# Swapping residues on a minibinder against a Roseobacteraceae DUF2141 protein

The target is a DUF2141 domain-containing protein from Roseobacteraceae, and the sequence used may be just one domain of it.

Target sequence: MNKLFALTLFGAVLPLGALAEGVTLTVEGLRNDRGEVLVAVFDQAEAFDRLDFDKVVDFAEIPAHMGQVVHQFRALTSGPYAIFLFHDENSDQDLNFEGTTLLEGLGASGAANSGDDPDFSAASFPSGPVRIKVHYEE

The binding site was mostly loops, with some helix and strand. It combined hydrophobic target residues (F48, L51, F53, F84, L95, F97, L106) with acidic ones (D94, D116, D117, E137). The 69-residue minibinder met it mainly through its N-terminus, helix 1 and helix 3.

Starting binder: PGELIRRTKEMLAEMEEEIERAGLEEPPEAVLERMRRIFERYGPDNAVFQSAYRQAVEAYLRWRAAAAQ

Co-folded model of the target and the binder:
């Protein structure tokens, strides 16, 4: 990079996430309008990998709508982040099981396909846009 | 986190087997103690395991109460 052009590029490019006002989350694949999507944002590998909800850097309860919902985490301007979320259909703020069957849809950043299980490194993304698909067992 | 969910289902399956084996003949205290020991093997400091364990205990006790009527 040349000296003058590199300085301009840093000013224009480096704040891109800040220009997008942090993280913009799009949650896709919601199967109904019931309850909320509970979103946990992590910036620590161990916390994400163990789902240590006491160590999230941000959290949201987003009213669910069939198809997709969008949410902005305006304070999340640094990164990297990883996200775990679930569709809390009965609004009890808990992951519900019936026997061994998980009753609620799950999603995580970096999980492109059903059955993907990224660790923090694979799930991490910089500030800015992220899209997460919800997958249901039933 | 999917590994954690998979392990949670394994924990619940073990507890379900204990409930089925015990039926109504064993006192609930004995079954609850065995469920507690299973939970402790999986990781009692993890919130997902804690939540699933609490729900399994509640479901078992509801089932026992319904059977007593």
């Amino acid at each position: 990079m040349n000296k003058l052009f590199a300085l301009t590029l840093f000013g224009a490019v480096l704040p891109l996430g800040a220009l997008a006002e942090g993280v913009t989350l799009t949650v896709e694949g919601l199967r109904n309008d019931r309850g909320e999507v509970l979103v946990a944002v992590f910036d620590q590998a161990e916390a994400f990998d163990r789902l240590d909800f006491d160590k999230v850097v941000d959290f949201a309860e987003i009213p669910a709508h069939m198809g997709q919902v969008v949410h902005q985490f305006r304070a999340l301007t640094s990164g990297p982040y990883a996200i775990f979320l679930f569709h809390d259909e009965n609004s009890d703020q808990d992951l519900n099981f019936e026997g061994t069957t998980l009753l609620e849809g799950l999603g995580a950043s970096g999980a492109a396909n059903s059955g993907d299980d990224p660790d923090f490194s694979a799930a991490s993304f910089p500030s800015g846009p992220v899209r997460i698909k919800v997958h249901y067992e039933e | 986190p999917g590994e954690l969910i998979r392990r949670t289902k394994e924990m619940l399956a073990e507890m379900e087997e204990e409930i089925e084996r015990a039926g109504l003949e064993e006192p609930p205290e004995a079954v609850l103690e065995r469920m507690r020991r299973i939970f402790e093997r999986y990781g009692p400091d993890n919130a997902v395991f804690q939540s699933a364990y609490r729900q399994a205990v509640e479901a078992y006790l509801r089932w026992r109460a319904a059977a007593a009527q």

All structures and binding effects here were predicted by computer, and none was measured in a lab. Each candidate was built from the incumbent, the best design up to that point, and compared with it. Swaps always refer to the binder.

## 1. L4V + V48I

Binder L4 in helix 1 and V48 in helix 3 both rested against target L51. The candidate ranked better and became the incumbent.

V4 kept target L51 and added R50, while I48 extended to target F53 and L95. Isoleucine's extra carbon plausibly filled more of that hydrophobic patch, though neither swap was tested alone.

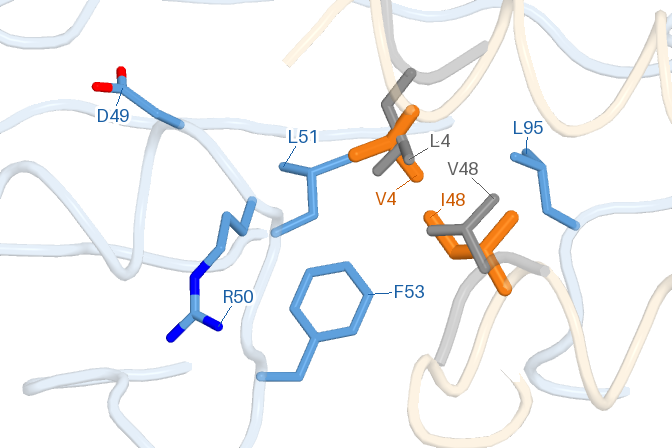
L4V + V48I near target R50, L51, F53 and L95, with old side chains gray, new ones orange and target residues blue. In every panel, a dashed line is a polar contact in that particular model; the text counts only contacts that most of the models share.

## 2. G2K

Binder G2, at the start of helix 1, hydrogen-bonded through its backbone to target D117. With lysine there, the design ranked worse.

K2 kept that bond, leaned on D117 and added hydrogen bonds to the backbone of target S114 and D116. Meanwhile, binder K9 lost target F97, a loss that may have outweighed the gains.

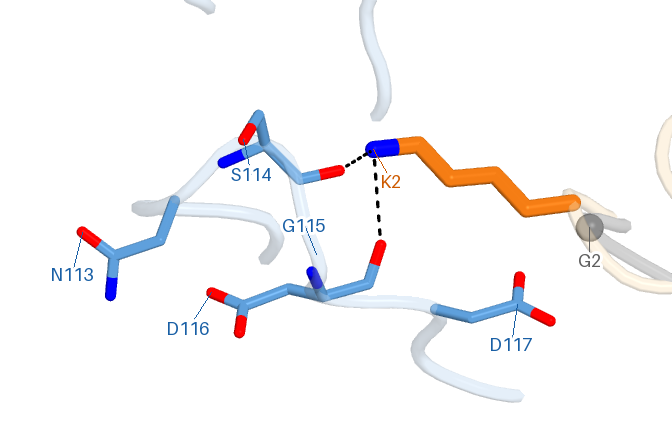
G2K beside the target loop from N113 to D117.

## 3. E3K + K9H

In helix 1, binder E3 only grazed target D117, whereas K9 lay against target F97 and formed a salt bridge with E137. This pair ranked far worse.

The complex could not be modelled reliably. Histidine is shorter than lysine and mostly neutral, so it may have broken the salt bridge, but E3K could also have been responsible.

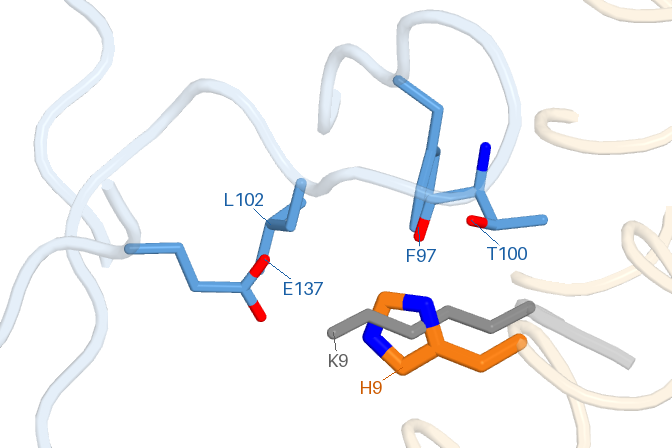
K9H with target F97, T100, L102 and E137.

## 4. K9R + Q55N

Binder K9 contacted target F97 and E137. Q55, in helix 3, hydrogen-bonded to target N96 and the backbone of L95 and F97. The result ranked worse than the incumbent.

R9 preserved the salt bridge and bonded to the backbone of target T100, but left F97, as did binder A52. N55, one carbon shorter, merely brushed target N96. Keeping the chemical class was apparently insufficient when shape and reach changed.

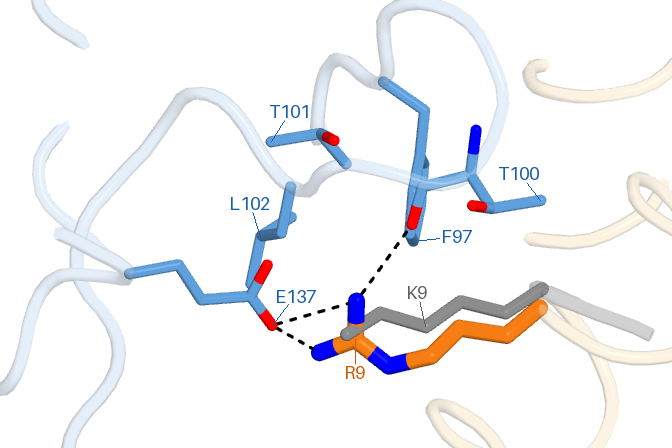
K9R near target F97, T100 and E137.

## 5. I5Y

Binder I5, in helix 1, sat against target L106. Tyrosine made the design rank far worse.

No trustworthy binding arrangement emerged. A reasonable guess is that the larger side chain, with its polar tip, did not fit this hydrophobic spot.

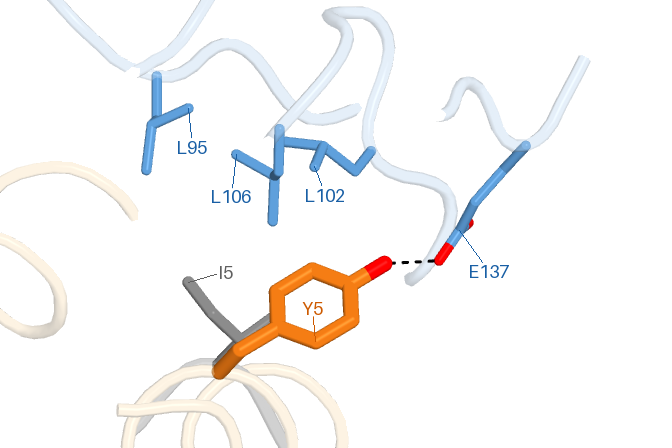
I5Y among target L95, L102, L106 and E137.

## 6. P1F + E3H

Binder P1, in the N-terminal loop, nestled against target F48, L51 and F84, while E3 skimmed D117. The ranking stayed about level, and the incumbent remained.

F1 extended the hydrophobic contact to target A108 and P118. H3 lay against target D49 and bonded to its backbone, and both new residues used their own backbones to bond to D117. The contacts don't explain why this brought no gain.

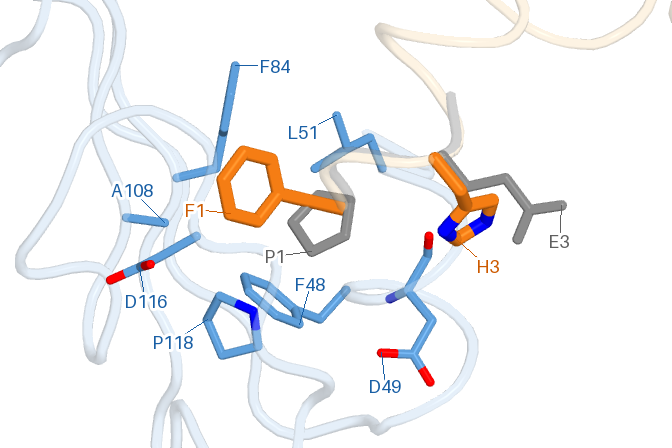
P1F + E3H near target F48, D49, L51, F84, A108 and P118.

## 7. P1F + P44D

Binder P1 touched target F48, L51 and F84, and P44, in the loop before helix 3, had no consistent target contact. This combination ranked better, so both swaps were carried forward.

F1 again reached target A108 and P118, while D44 made no lasting contact. Binder N46 gained a bond to the backbone of target L51, and I48 traded target L51 for F97. The ring probably filled its pocket well, but P1F had brought no gain alongside E3H, so D44 may have helped indirectly by altering its loop.

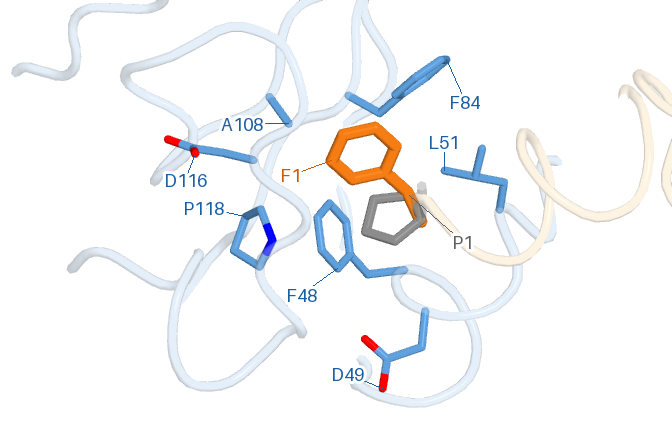
P1F with target F48, L51, F84, A108 and P118.

## 8. E3H

Binder E3 still had only marginal contact with target D117. Histidine left the ranking essentially unchanged and was not kept.

H3 brushed target D49, R50 and D117. Removing a negative charge near these aspartates seemed to matter little, probably because the side chain was peripheral.

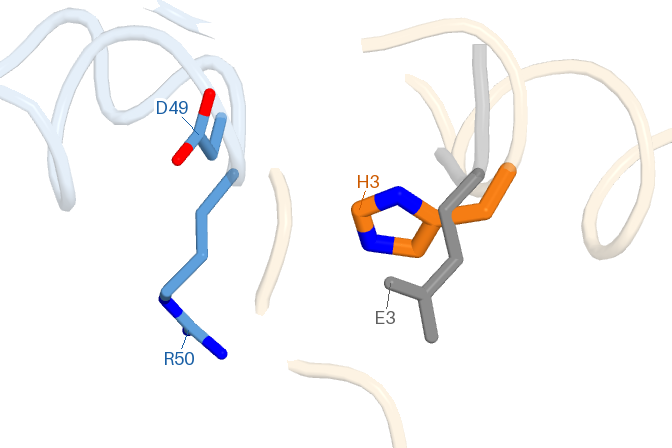
E3H beside target D49 and R50.

## 9. F1K

Binder F1 occupied the pocket formed by target F48, L51, F84, A108 and P118. The lysine version ranked worse.

K1 gained a salt bridge with target D117 and backbone hydrogen bonds to D49 and D117, but no longer reached A108 or P118. Binder V4 also lost target L51, and I5 lost L106. The polar gains apparently could not repay the lost hydrophobic packing.

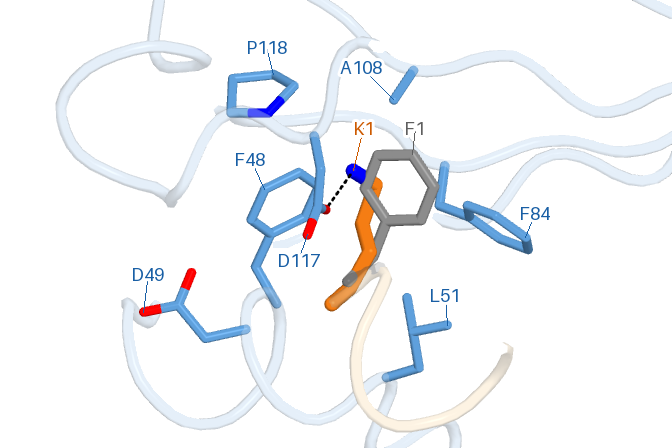
F1K near target F48, D49, L51, F84 and D117.

## 10. I5R + L12Y

Along helix 1, binder I5 met target L106 and L12 met target F97. Together these swaps ranked far worse.

The prediction gave no dependable placement for the binder. As with I5Y, a larger, more polar residue at position 5 may have fitted poorly, although L12Y could have contributed.

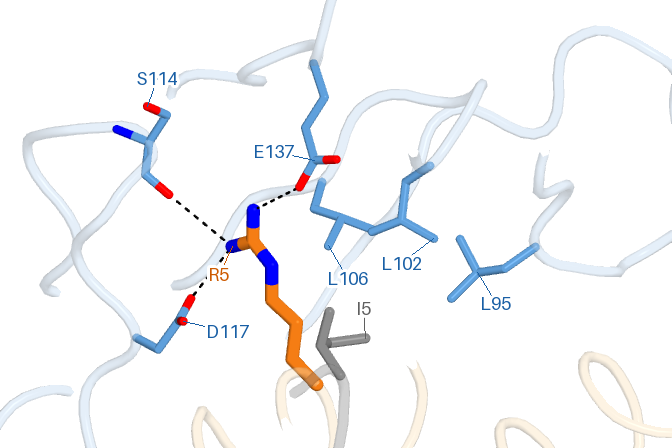
I5R with target L95, L102, L106, D117 and E137.

## 11. F1N + A13H

Binder F1 filled the hydrophobic pocket, and A13, in helix 1, hardly reached target T100. The candidate ranked worse.

N1 retained target F48 and L51 and made a backbone-to-backbone bond with P118, but gave up F84 and A108. Binder G2 lost its bond to target D117, and Q55 its bond to N96. H13 remained marginal, so the underfilled pocket was the likelier cause.

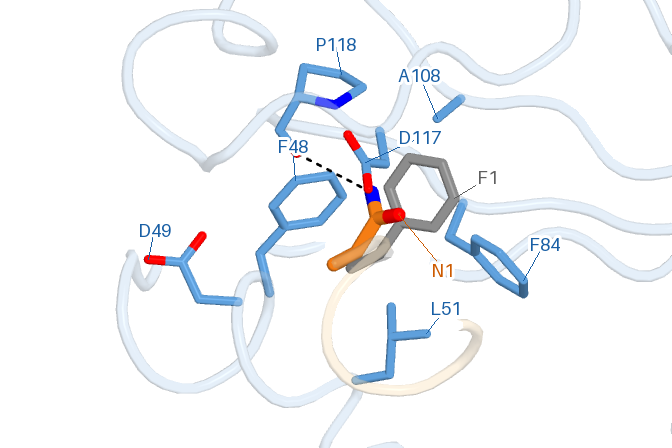
F1N among target F48, L51, F84, A108 and P118.

## 12. L12A + S51M

Binder L12 lay on target F97, and S51, in helix 3, hydrogen-bonded to target D94. The incumbent held, as this pair ranked worse.

A12 lost F97 and only skimmed target G99. M51 rested against target D94 and L95 but had no hydroxyl to bond with. Either loss could have hurt, despite new salt bridges from binder D44 to target R50 and binder R54 to target D94.

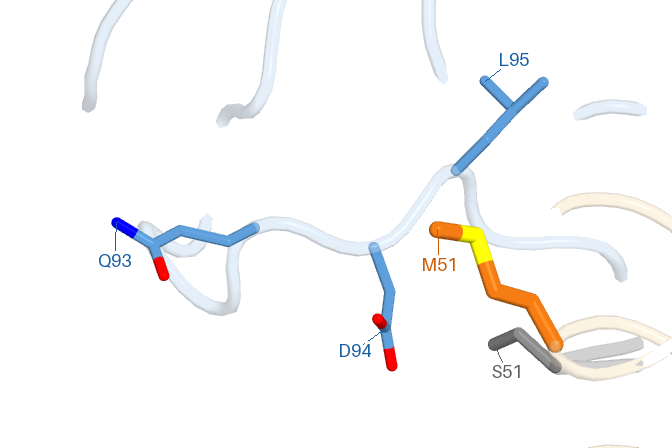
S51M beside target Q93, D94 and L95.

## 13. F1Q + V4K

Binder F1 sat in its pocket, with V4 against target R50 and L51. Making both positions polar gave a design that ranked worse.

Q1 left the pocket and just grazed target G115 and D116. K4 kept target L51 and formed a salt bridge with D117. Contacts shifted elsewhere too: binder G2 lost its bond to target D117, K9 lost F97, and N46 lost its bond to R50. Vacating the pocket may have repositioned the binder.

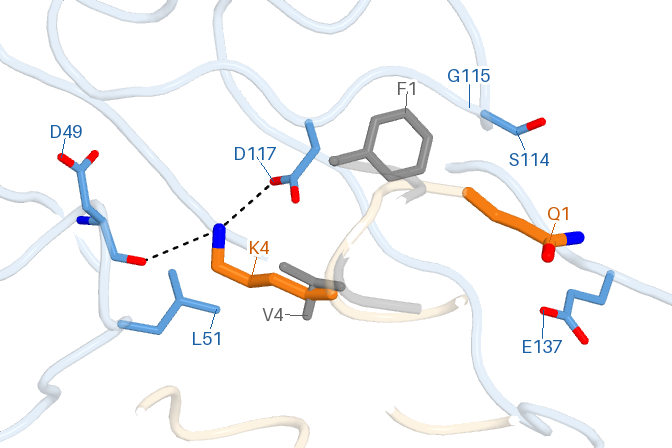
F1Q + V4K near target L51, G115 and D117, with the old binder laid onto the new pose.

## 14. G2D + L12R

Binder G2 bonded through its backbone to target D117, and L12 covered target F97. These swaps ranked far worse.

D2 put a negative charge next to D117 and lost the bond. R12 moved to target G99, bonding to its backbone, and binder I48 lost F97 as well. Charge repulsion and reduced hydrophobic cover were both plausible causes.

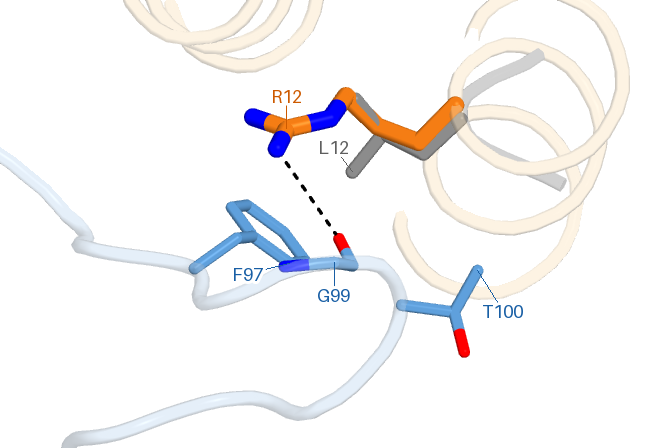
L12R with target F97, G99 and T100.

## 15. G2N + L12V

The starting contacts were again binder G2 to target D117 and binder L12 to target F97. This candidate also ranked far worse.

N2 kept the D117 bond and added bonds to the backbone of target G115 and D116. The shorter V12 touched target G99 in place of F97. That points toward position 12, although the swaps were not separated.

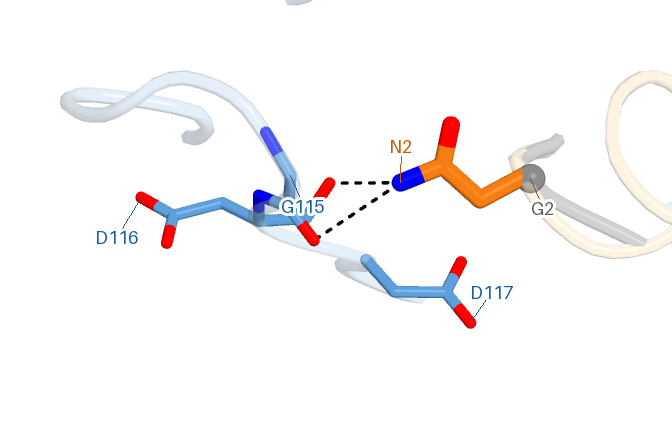
G2N beside target G115, D116 and D117.

## 16. E3V

Binder E3 lay at the fringe of the interface, near target D117. Valine ranked about the same and was not adopted.

V3 made similarly faint contact, supporting the idea that this side chain contributed little. Binder Q55 lost its bond to target N96 without evident cost.

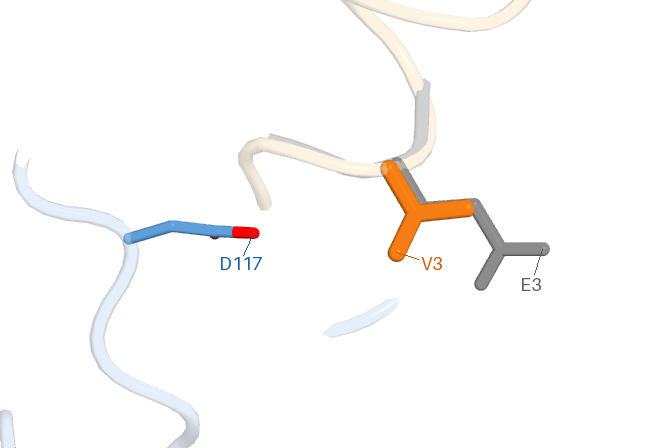
E3V next to target D117.

## 17. N46S

Binder N46, in the loop before helix 3, hydrogen-bonded to the backbone of target R50 and L51. The ranking hardly moved, so asparagine stayed.

The shorter S46 lost both bonds and only brushed those residues. Perhaps water could replace such hydrogen bonds at little cost.

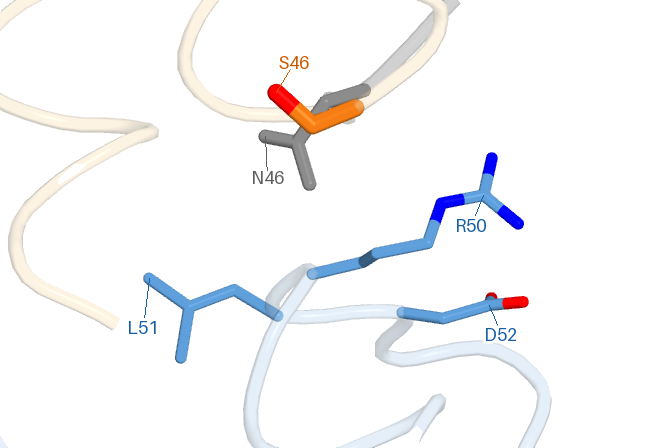
N46S near target R50, L51 and D52.

## 18. F1M + A47H

Binder F1 filled the pocket, while A47, in helix 3, scarcely touched target F53. The candidate ranked on a par with the incumbent, which was retained.

M1 contacted target F48, D49, L51 and F84, with backbone bonds to D117 and P118. H47 hydrogen-bonded to target D94, and binder I5 shifted from target L106 to F84. Being large and hydrophobic, methionine probably stood in for phenylalanine, though H47 may have offset a loss.

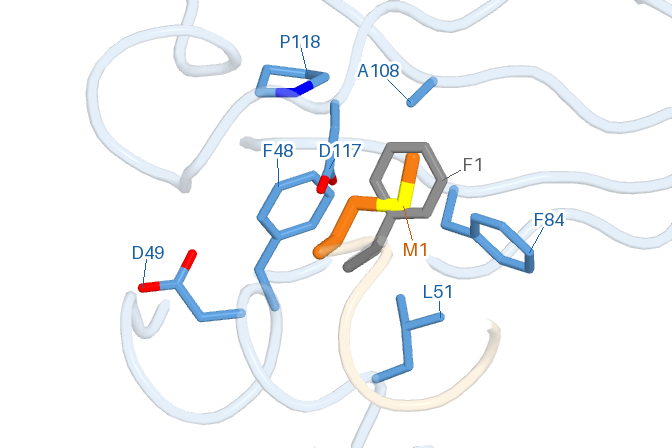
F1M among target F48, D49, L51, F84, D117 and P118.

## 19. G2K

Binder G2 still bonded through its backbone to target D117, now in a design carrying F1 and D44. Here lysine ranked better and was kept.

K2 made the same contacts as in candidate 2, with target S114, D116 and D117. This time binder K9 retained target F97, and F1 gained a backbone-to-backbone bond with target P118. Binder V4 lost target R50, I5 lost L106, and Q55 lost N96. A positive side chain suits this acidic loop, but it seemed to pay off only after P1F + P44D, perhaps because F1 anchored the N-terminus.

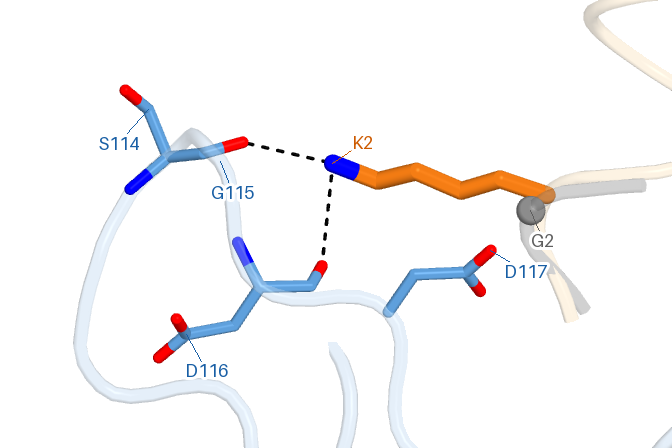
G2K with target S114, G115, D116 and D117.

## The best design

Candidate 19 was the overall best, carrying P1F + G2K + L4V + P44D + V48I. It ranked far better than the start, and its interface was predicted with confidence.

Final binder: FKEVIRRTKEMLAEMEEEIERAGLEEPPEAVLERMRRIFERYGDDNAIFQSAYRQAVEAYLRWRAAAAQ

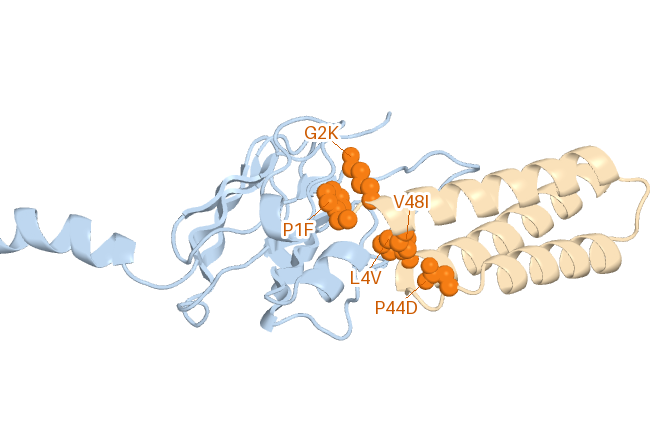
The whole final complex, with the target pale blue, the binder pale orange and side chains that differ from the start as orange spheres.

## What this target wants from a binder

The predictions favor a large hydrophobic residue at binder position 1, in the pocket of target F48, L51, F84, A108 and P118. Phenylalanine was kept and methionine looked tolerable, while designs with lysine, asparagine or glutamine ranked worse. With F1 and D44 present, lysine was favored at position 2, where it joined binder R6 in engaging target D117.

Target F97 was the other modelled hub, covered by binder T8, K9, L12, I48 and A52. The predictions favor leucine at 12, since every candidate replacing it ranked worse, though always with a second swap. They also support compact hydrophobic residues at 4, 5 and 48, lysine at 9 for target E137, serine at 51 for target D94, and glutamine at 55 to reach the target backbone at L95 and F97. Most of that evidence came from paired swaps. Positions 3 and 46 looked more forgiving.

The predictions argue against bulky polar residues at position 5, probably against an acid facing target D117, and against giving up hydrophobic packing to gain hydrogen bonds or salt bridges.